The binder covers a mostly helical surface on the N-terminal domain of a DjlA-type co-chaperone from Bacteroidota. Here a short loop leads into a helix bearing an exposed phenylalanine among charged side chains, and a neighbouring helix adds lysines. The binder, a 90-residue minibinder, meets this surface with its second and third helices.

Target sequence: MDIVTRKQLNILIQLAEADKHFSTLERERIFEIAKKRNFPLEAVKDLIKTPEPIGSFGALSNDQKFEYLYSCIDLMLIDEKIFDSEIIFCIDIAIKLGFKKNVVIFLKDEIHNYPMADLKRMVFERYT

Starting binder sequence: GIRRELREIAEEGKDNEDIVVLAKLLEKLLRETERENSREILEELRTEAEIYRSIAETHEDEADEEDRELFRKLKERAEELIRYIERKLS

The predicted pose of the binder on its target:
């Protein structure tokens, strides 16, 4: 079982629960990430029932740090509603990953305007 | 059939967006399955149906009594769709 994927899914589940409504669309995205990574769906169901403490990210590569941040922003935007609790959660995660907090608003506004590789380059150039 | 049952579930649960969205996802997946003959694509559709079954189950675990019944029905429709896909693959 991939610990990097498990930590990512745990963060996303807690983000989805930040506004106390874990929607069908948010569940779909989380299960899709798990499927893509060959992470067991039963383990996702277990994390939903019993979320784990969010630990440190010191062992992550820069690619993994960006992927965690990108997936959080992508999940936050999946519904038409964006709540302050979700933005606050994403800022906390961004800071723990080593990014400047303004990266969250940048990605929220620009995630659909650029290819992922360009966003990644801009984020590491401007928001670390 | 599955399509008619999905529409009935969506109408009964129309005040719960999560029920309506999941019913629509399952109906879309059923339509894709009906017109698909590629084994590779049918296996992908089966995986999607497994995801929708899992989503229904996680909602069922958290829902109140009335919505729980509707999510259970959605889970059962997803299981029927999985069996239909498996018949096409056999």
């Amino acid at each position: 079982m991939d610990i990097v994927t498990r930590k990512q899914l745990n963060i996303l589940i807690q983000l989805a629960e930040a506004d106390k409504h874990f929607s069908t669309l948010e569940r779909e995205r989380i299960f899709e990430i798990a499927k893509k990574r060959n992470f067991p769906l039963e383990a996702v169901k277990d994390l939903i029932k019993t979320p784990e403490p969010i630990g440190s990210f010191g062992a992550l590569s820069n690619d993994q740090k960006f992927e965690y941040l990108y997936s959080c922003i992508d999940l936050m935007l999946i519904d038409e509603k964006i709540f302050d609790s979700e933005i606050i959660f994403c800022i906390d995660i961004a800071i723990k990953l080593g990014f400047k907090k303004n990266v969250v608003i940048f990605l929220k506004d620009e995630i659909h305007n650029y290819p992922m590789a360009d966003l990644k380059r801009m984020v590491f150039e401007r928001y670390t | 059939g599955i399509r008619r049952e999905l529409r009935e579930i969506a109408e009964e649960g129309k005040d719960n967006e999560d029920i309506v969205v999941l019913a629509k996802l399952l109906e879309k997946l059923l339509r894709e399955t009906e017109r698909e003959n590629s084994r590779e694509i049918l296996e992908e559709l089966r995986t999607e149906a497994e995801i929708y079954r899992s989503i229904a189950e996680t909602h069922e675990d958290e829902a109140d009594e009335e919505d729980r019944e509707l999510f259970r029905k959605l889970k059962e429709r997803a299981e029927e769709l999985i069996r239909y896909i498996e018949r096409k693959l056999s």

All structures and binding outcomes here come from computational prediction, and none has been measured. Each trial makes replacements in the baseline, meaning the best binder so far.

What happens when the starting binder receives D18L and H59T?

Result: The pair is predicted to be severely damaging. Binder D18, on helix 2, hydrogen-bonds to target H21 and T24, while H59, on helix 3, hydrogen-bonds to target T24 and R27. Leucine has no polar side-chain atoms and threonine has less reach than histidine, so both sets of bonds may suffer. The variant cannot be placed reliably, and neither replacement can be blamed alone.

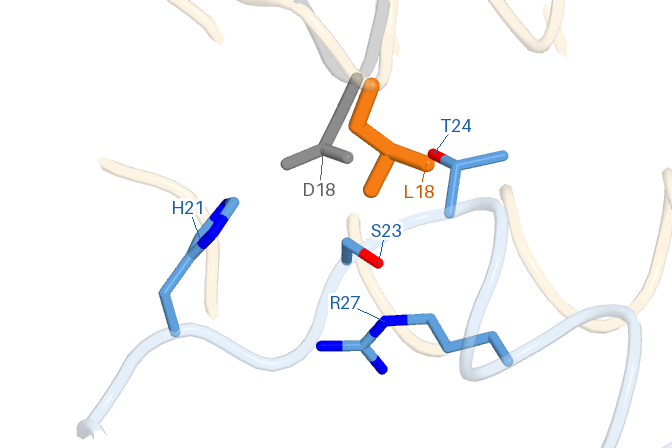
D18L near target H21, S23, T24 and R27, with the variant laid onto the earlier pose, the old side chain gray, the new one orange and target residues blue. Throughout, dashed lines are the polar contacts of just the one model drawn; the text counts only contacts that most of the models share.

How does Y52H, on helix 3, affect the complex?

Result: It is predicted to stabilize the complex and becomes the baseline. The tyrosine rests against target E28, whereas the smaller histidine only grazes it. A compact polar ring may suit this acidic neighbour better, although the contacts alone do not explain the gain.

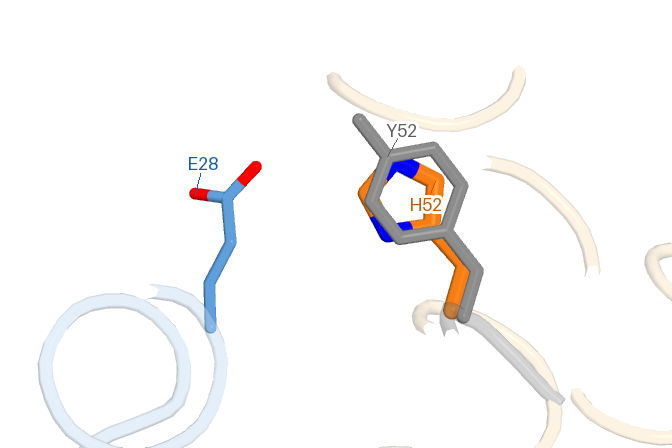
Y52H beside target E28.

What follows from I55T together with H59F?

Result: This combination is predicted to be advantageous, and both replacements are kept. Binder I55 lies against target T24, R27, E28 and F31. Threonine gives up F31 but adds a hydrogen bond to E28, plausibly a better match for such polar surroundings. F59 exchanges histidine's hydrogen bonds for packing along target S23, T24 and R27. Elsewhere, binder H52 gains a hydrogen bond to target E28, and binder D61 forms a salt bridge with target K49. This trial cannot divide the credit.

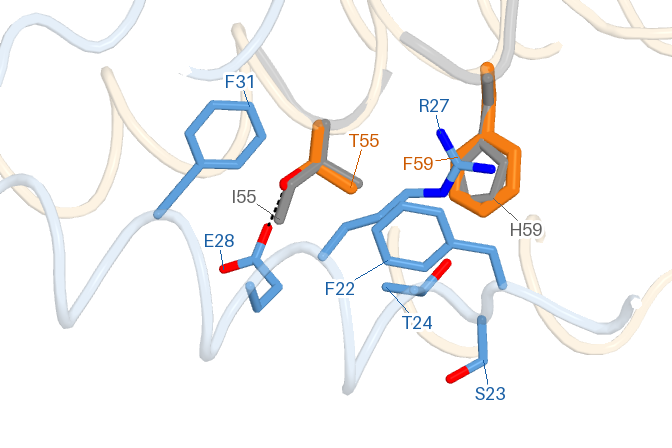
I55T and H59F with target F22, S23, T24, R27, E28 and F31.

How does the new baseline respond to F59K and E62D?

Result: They are predicted to destabilize the complex greatly, so the baseline stands. Binder F59 and E62 both meet target R27, the first by packing and the second through a salt bridge. Lysine could repel that arginine, and the shorter aspartate might fall short of it. With no dependable pose for the variant, both ideas remain conjecture.

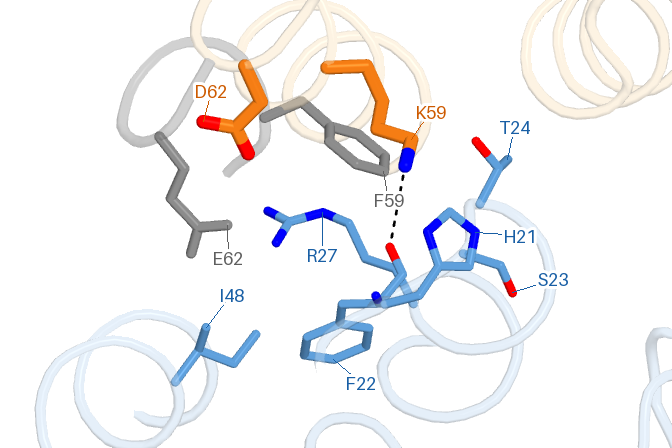
F59K and E62D with target H21, F22, S23, T24, R27 and I48.

What about L22K on helix 2, paired with E57L on helix 3?

Result: The pair is predicted to be highly damaging and is dropped. Binder K22 keeps leucine's contact with target T24 and adds a salt bridge to E28, but packing is lost between binder V21 and target L25, and between binder L25 and target E28. Meanwhile, L57 gives up glutamate's salt bridge to target K45 and hardly reaches that residue. Either disturbance could outweigh the new charge pair.

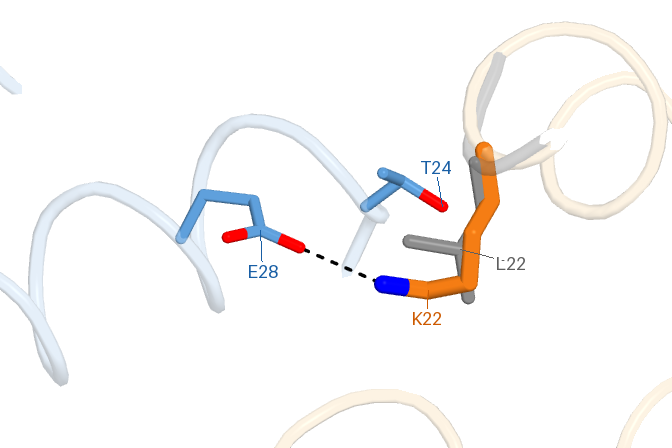
L22K beside target T24 and E28.

What do T47S and S54A do together?

Result: They are predicted to stabilize the complex, and both join the baseline. Binder residue 47 largely withdraws from target K35, which binder I51 now packs against. Residue 54 touches target F31 before and after. Alanine favors a helix and offers the aromatic ring a nonpolar neighbour, which may help, though the two effects are not separated.

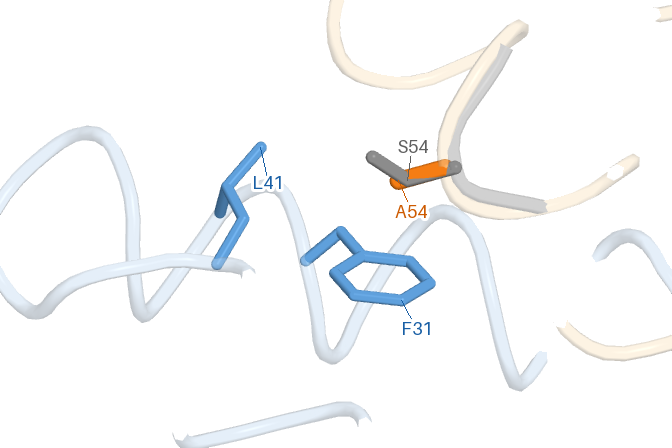
S54A with target F31 and L41.

How do I51R and T58V fare?

Result: Together they are predicted to be severely damaging. Binder I51 spans target E28, F31, E32 and K35. Arginine makes a salt bridge with E28 but loses the contact with K35. Valine is shaped much like binder T58 and still packs against target F31 and K45, yet it lacks the hydroxyl that bonds to R27. The bridge from binder D61 to target K49 also disappears. The cost could come from either position.

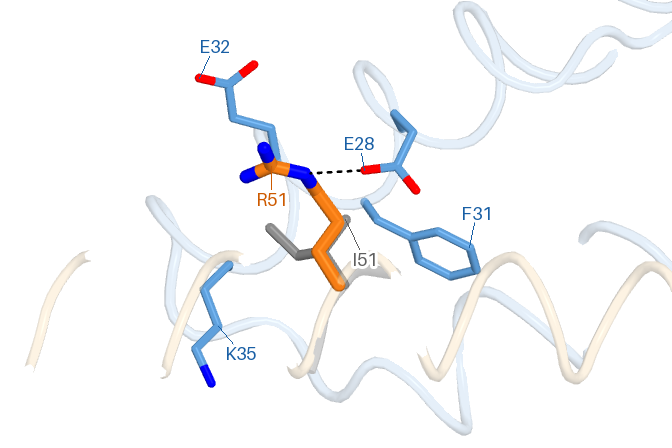
I51R among target E28, F31, E32 and K35.

What is the effect of I51K with F59Q?

Result: These replacements are predicted to destabilize the complex heavily. The binder adopts a different pose, in which its K51 merely brushes target I95 and its Q59 finds no consistent partner. Both positions lose hydrophobic side chains that rested on the original site. A charge at 51 has now accompanied two large setbacks, though always with a second replacement.

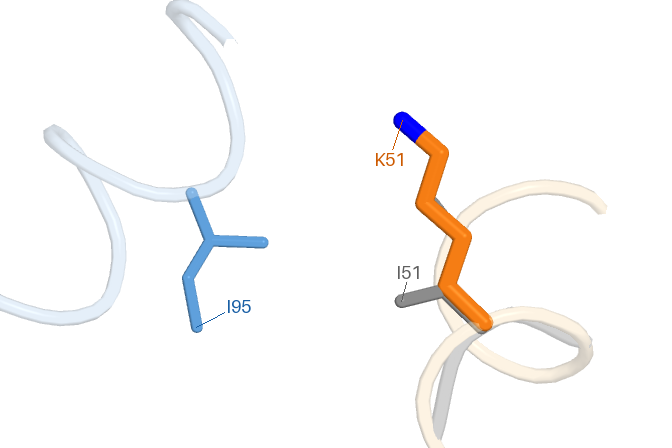
I51K near target I95, with the old binder laid onto the new pose.

What does T58W do on its own?

Result: It is predicted to be strongly damaging. Tryptophan packs against target F22, R27, F31 and I48, but threonine's hydrogen bond to R27 and its contact with K45 are gone. Binder T55 also parts from target T24, and binder E50 loses its salt bridge with target K35. The large ring probably shifts helix 3, so reaching new hydrophobic partners need not improve the fit.

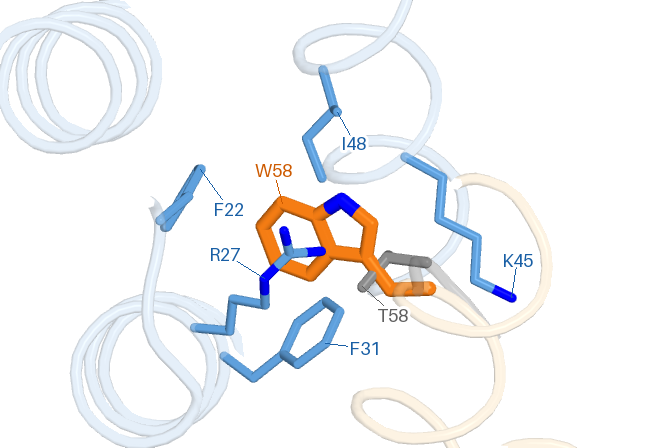
T58W with target F22, R27, F31, K45 and I48.

Where do I51V and A54S leave the design?

Result: The pair is predicted to destabilize the complex, less severely than T58W, and is set aside. Valine at binder position 51 retains target E28, F31 and K35 but no longer reaches E32. Serine returns a hydroxyl to position 54, beside target F31. Thinner nonpolar cover around that ring is a plausible cause, with each replacement's share unknown.

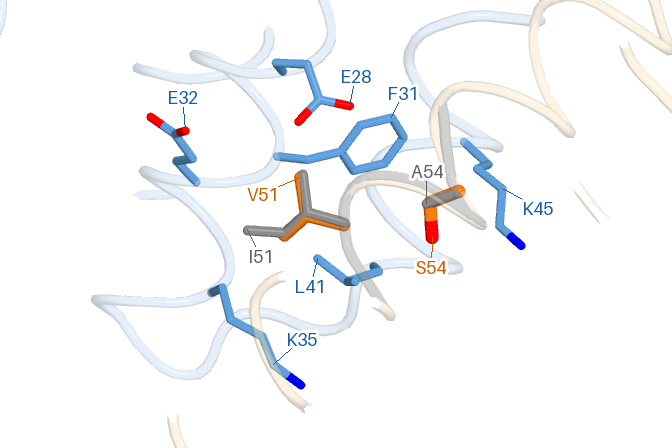
I51V and A54S with target E28, F31, E32, K35, L41 and K45.

What happens when F59H restores the starting residue?

Result: It is predicted to be tolerated, with no clear change, and the baseline keeps F59. Histidine recovers its hydrogen bonds to target T24 and R27 while losing contact with S23. Polar bonding and ring packing seem interchangeable here, which suggests that the earlier gain from I55T and H59F owed more to the threonine.

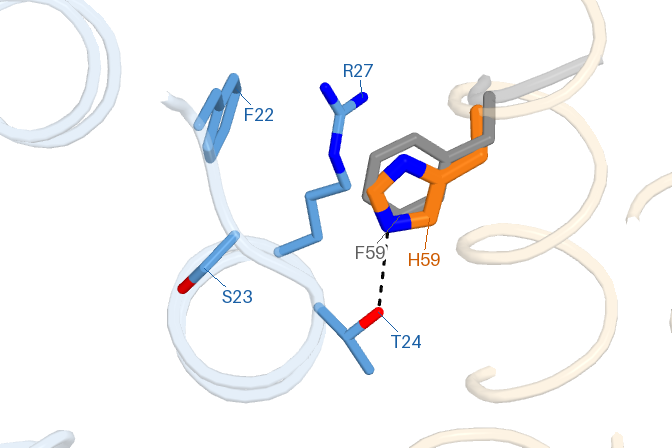
F59H with target F22, S23, T24 and R27.

How does the charge reversal E62R play out?

Result: The replacement is predicted to be damaging. Binder E62 forms a salt bridge with target R27. Arginine pairs with target E17 instead, but also brings its positive charge close to R27. The new bridge apparently does not make up for turning an attraction into a repulsion.

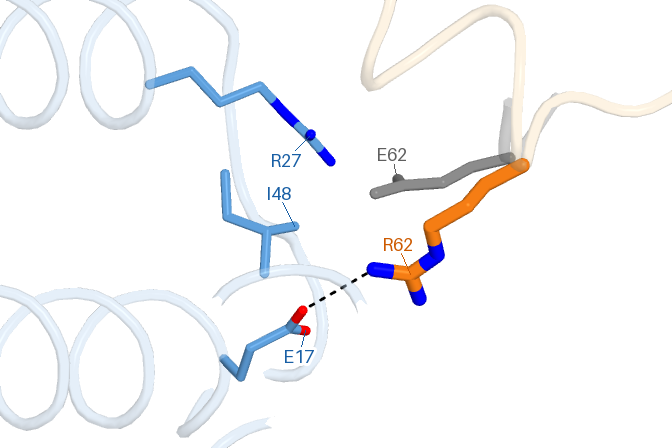
E62R with target E17, R27 and I48.

What comes of shrinking two side chains with L22V and F59A?

Result: Both are predicted to be tolerated together, leaving the baseline in place. Binder V22 still rests on target T24, while A59 retains only R27. Binder D18 loses a hydrogen bond to target T24, and the bridge from binder D61 to target K49 lapses, but binder T58 gains contact with target I48. A ring at 59 appears dispensable.

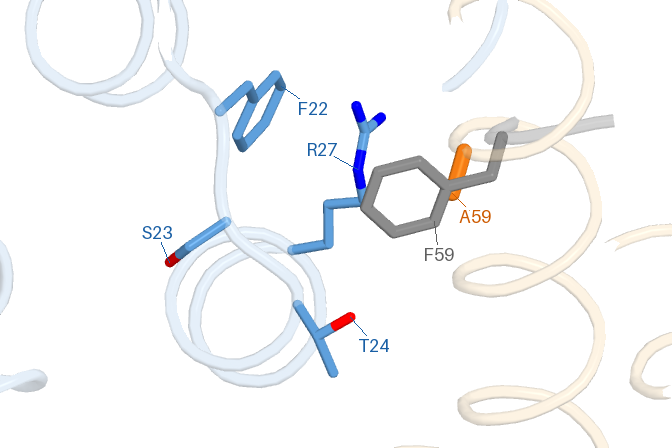
F59A with target F22, S23, T24 and R27.

And what of T55A with F59L?

Result: This pair is predicted to be tolerated without a clear gain, so it is not carried forward. Binder A55 touches target E28 but loses the hydrogen bond to it, along with the packing on T24 and R27. Binder L59 covers both of those residues. Since that hydrogen bond seems optional, threonine's advantage over isoleucine may lie partly in its smaller size.

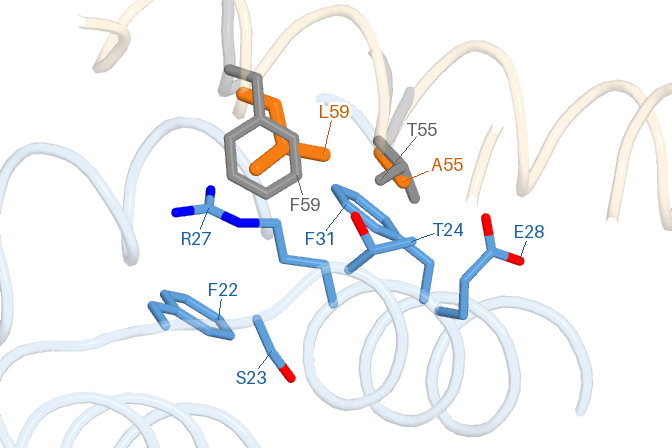
T55A and F59L with target F22, S23, T24, R27, E28 and F31.

What difference does E50D make?

Result: It is predicted to be tolerated, with essentially no effect, and E50 stays. Either acid at this binder position forms a salt bridge with target K35, whose flexible side chain can presumably adjust to the shorter partner.

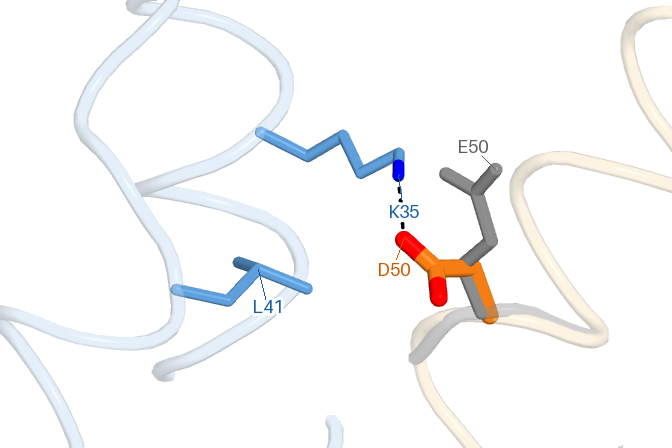
E50D with target K35 and L41.

How does E50D behave in company with L22K?

Result: The combination is predicted to destabilize the complex sharply. Because E50D alone is neutral and its bridge to target K35 survives, the evidence points to L22K. The lysine again pairs with target E28, and binder L25 again loses its packing on that residue. Binder T55 also slips from target T24, and binder F59 from target S23. A long, charged side chain at 22 seems to unsettle a fit that leucine or valine preserves.

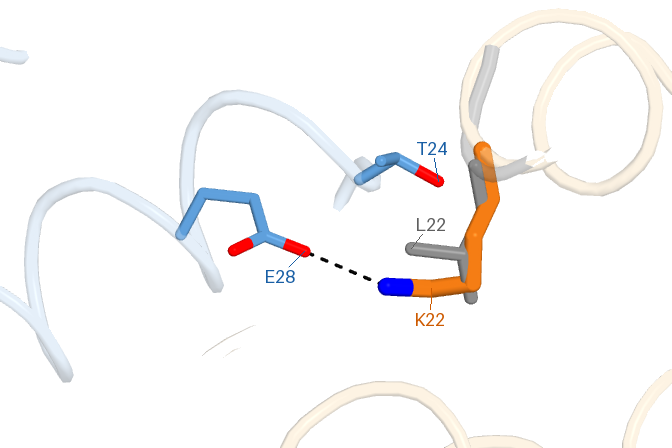
L22K beside target T24 and E28.

What is the outcome of T58D with F59Y?

Result: The pair is predicted to be severely damaging, and no trustworthy pose emerges. Aspartate at binder position 58 would put a charge where threonine packs against target F31, while tyrosine adds a hydroxyl to the ring lying by target S23, T24 and R27. The varied residues accepted at 59 make T58D the likelier cause, but it is not tested alone.

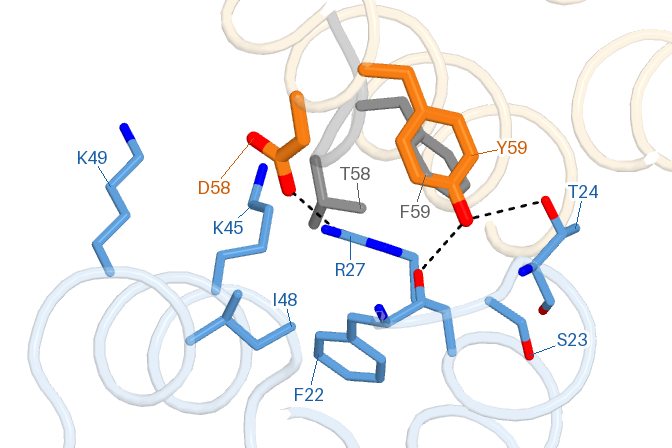
T58D and F59Y with target F22, S23, T24, R27, K45, I48 and K49.

The best design overall carries T47S, Y52H, S54A, I55T and H59F. It is predicted to be far more favorable than the starting binder, and its interface is modelled with confidence.

Final binder sequence: GIRRELREIAEEGKDNEDIVVLAKLLEKLLRETERENSREILEELRSEAEIHRATAETFEDEADEEDRELFRKLKERAEELIRYIERKLS

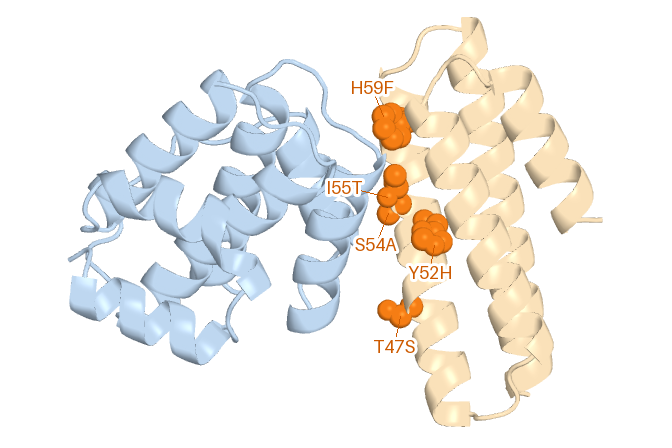
The whole final complex, with the target pale blue, the binder pale orange and the side chains that differ from the start as orange spheres.

For this target, the predictions favor a close, compact fit around F31, with polar partners for T24, R27 and E28. On binder helix 3, that means isoleucine at 51 and alanine at 54 against the target's phenylalanine, and threonine at 58, which both packs there and hydrogen-bonds to target R27. Beside target E28, they favor histidine at binder position 52 and a small residue at 55. Position 59 accepts phenylalanine, histidine, leucine or alanine in the settings tried.

On binder helix 2, the favored design keeps D18 bonded to target H21 and T24, although its contribution is never isolated, with leucine or valine at 22. Around the rim, binder acids at 50, 57, 61 and 62 meet target K35, K45, K49 and R27 respectively. Either acid serves at 50, and the bridge from 61 appears optional.

The predictions disfavor lysine at binder position 22, tryptophan at 58 and arginine at 62. From paired replacements, they also caution against a positive charge at 51 or any other departure from threonine at 58. Every variant that adds a salt bridge through a new lysine or arginine is predicted to fare worse, so preserving the existing packing and charge pairs looks like the better course.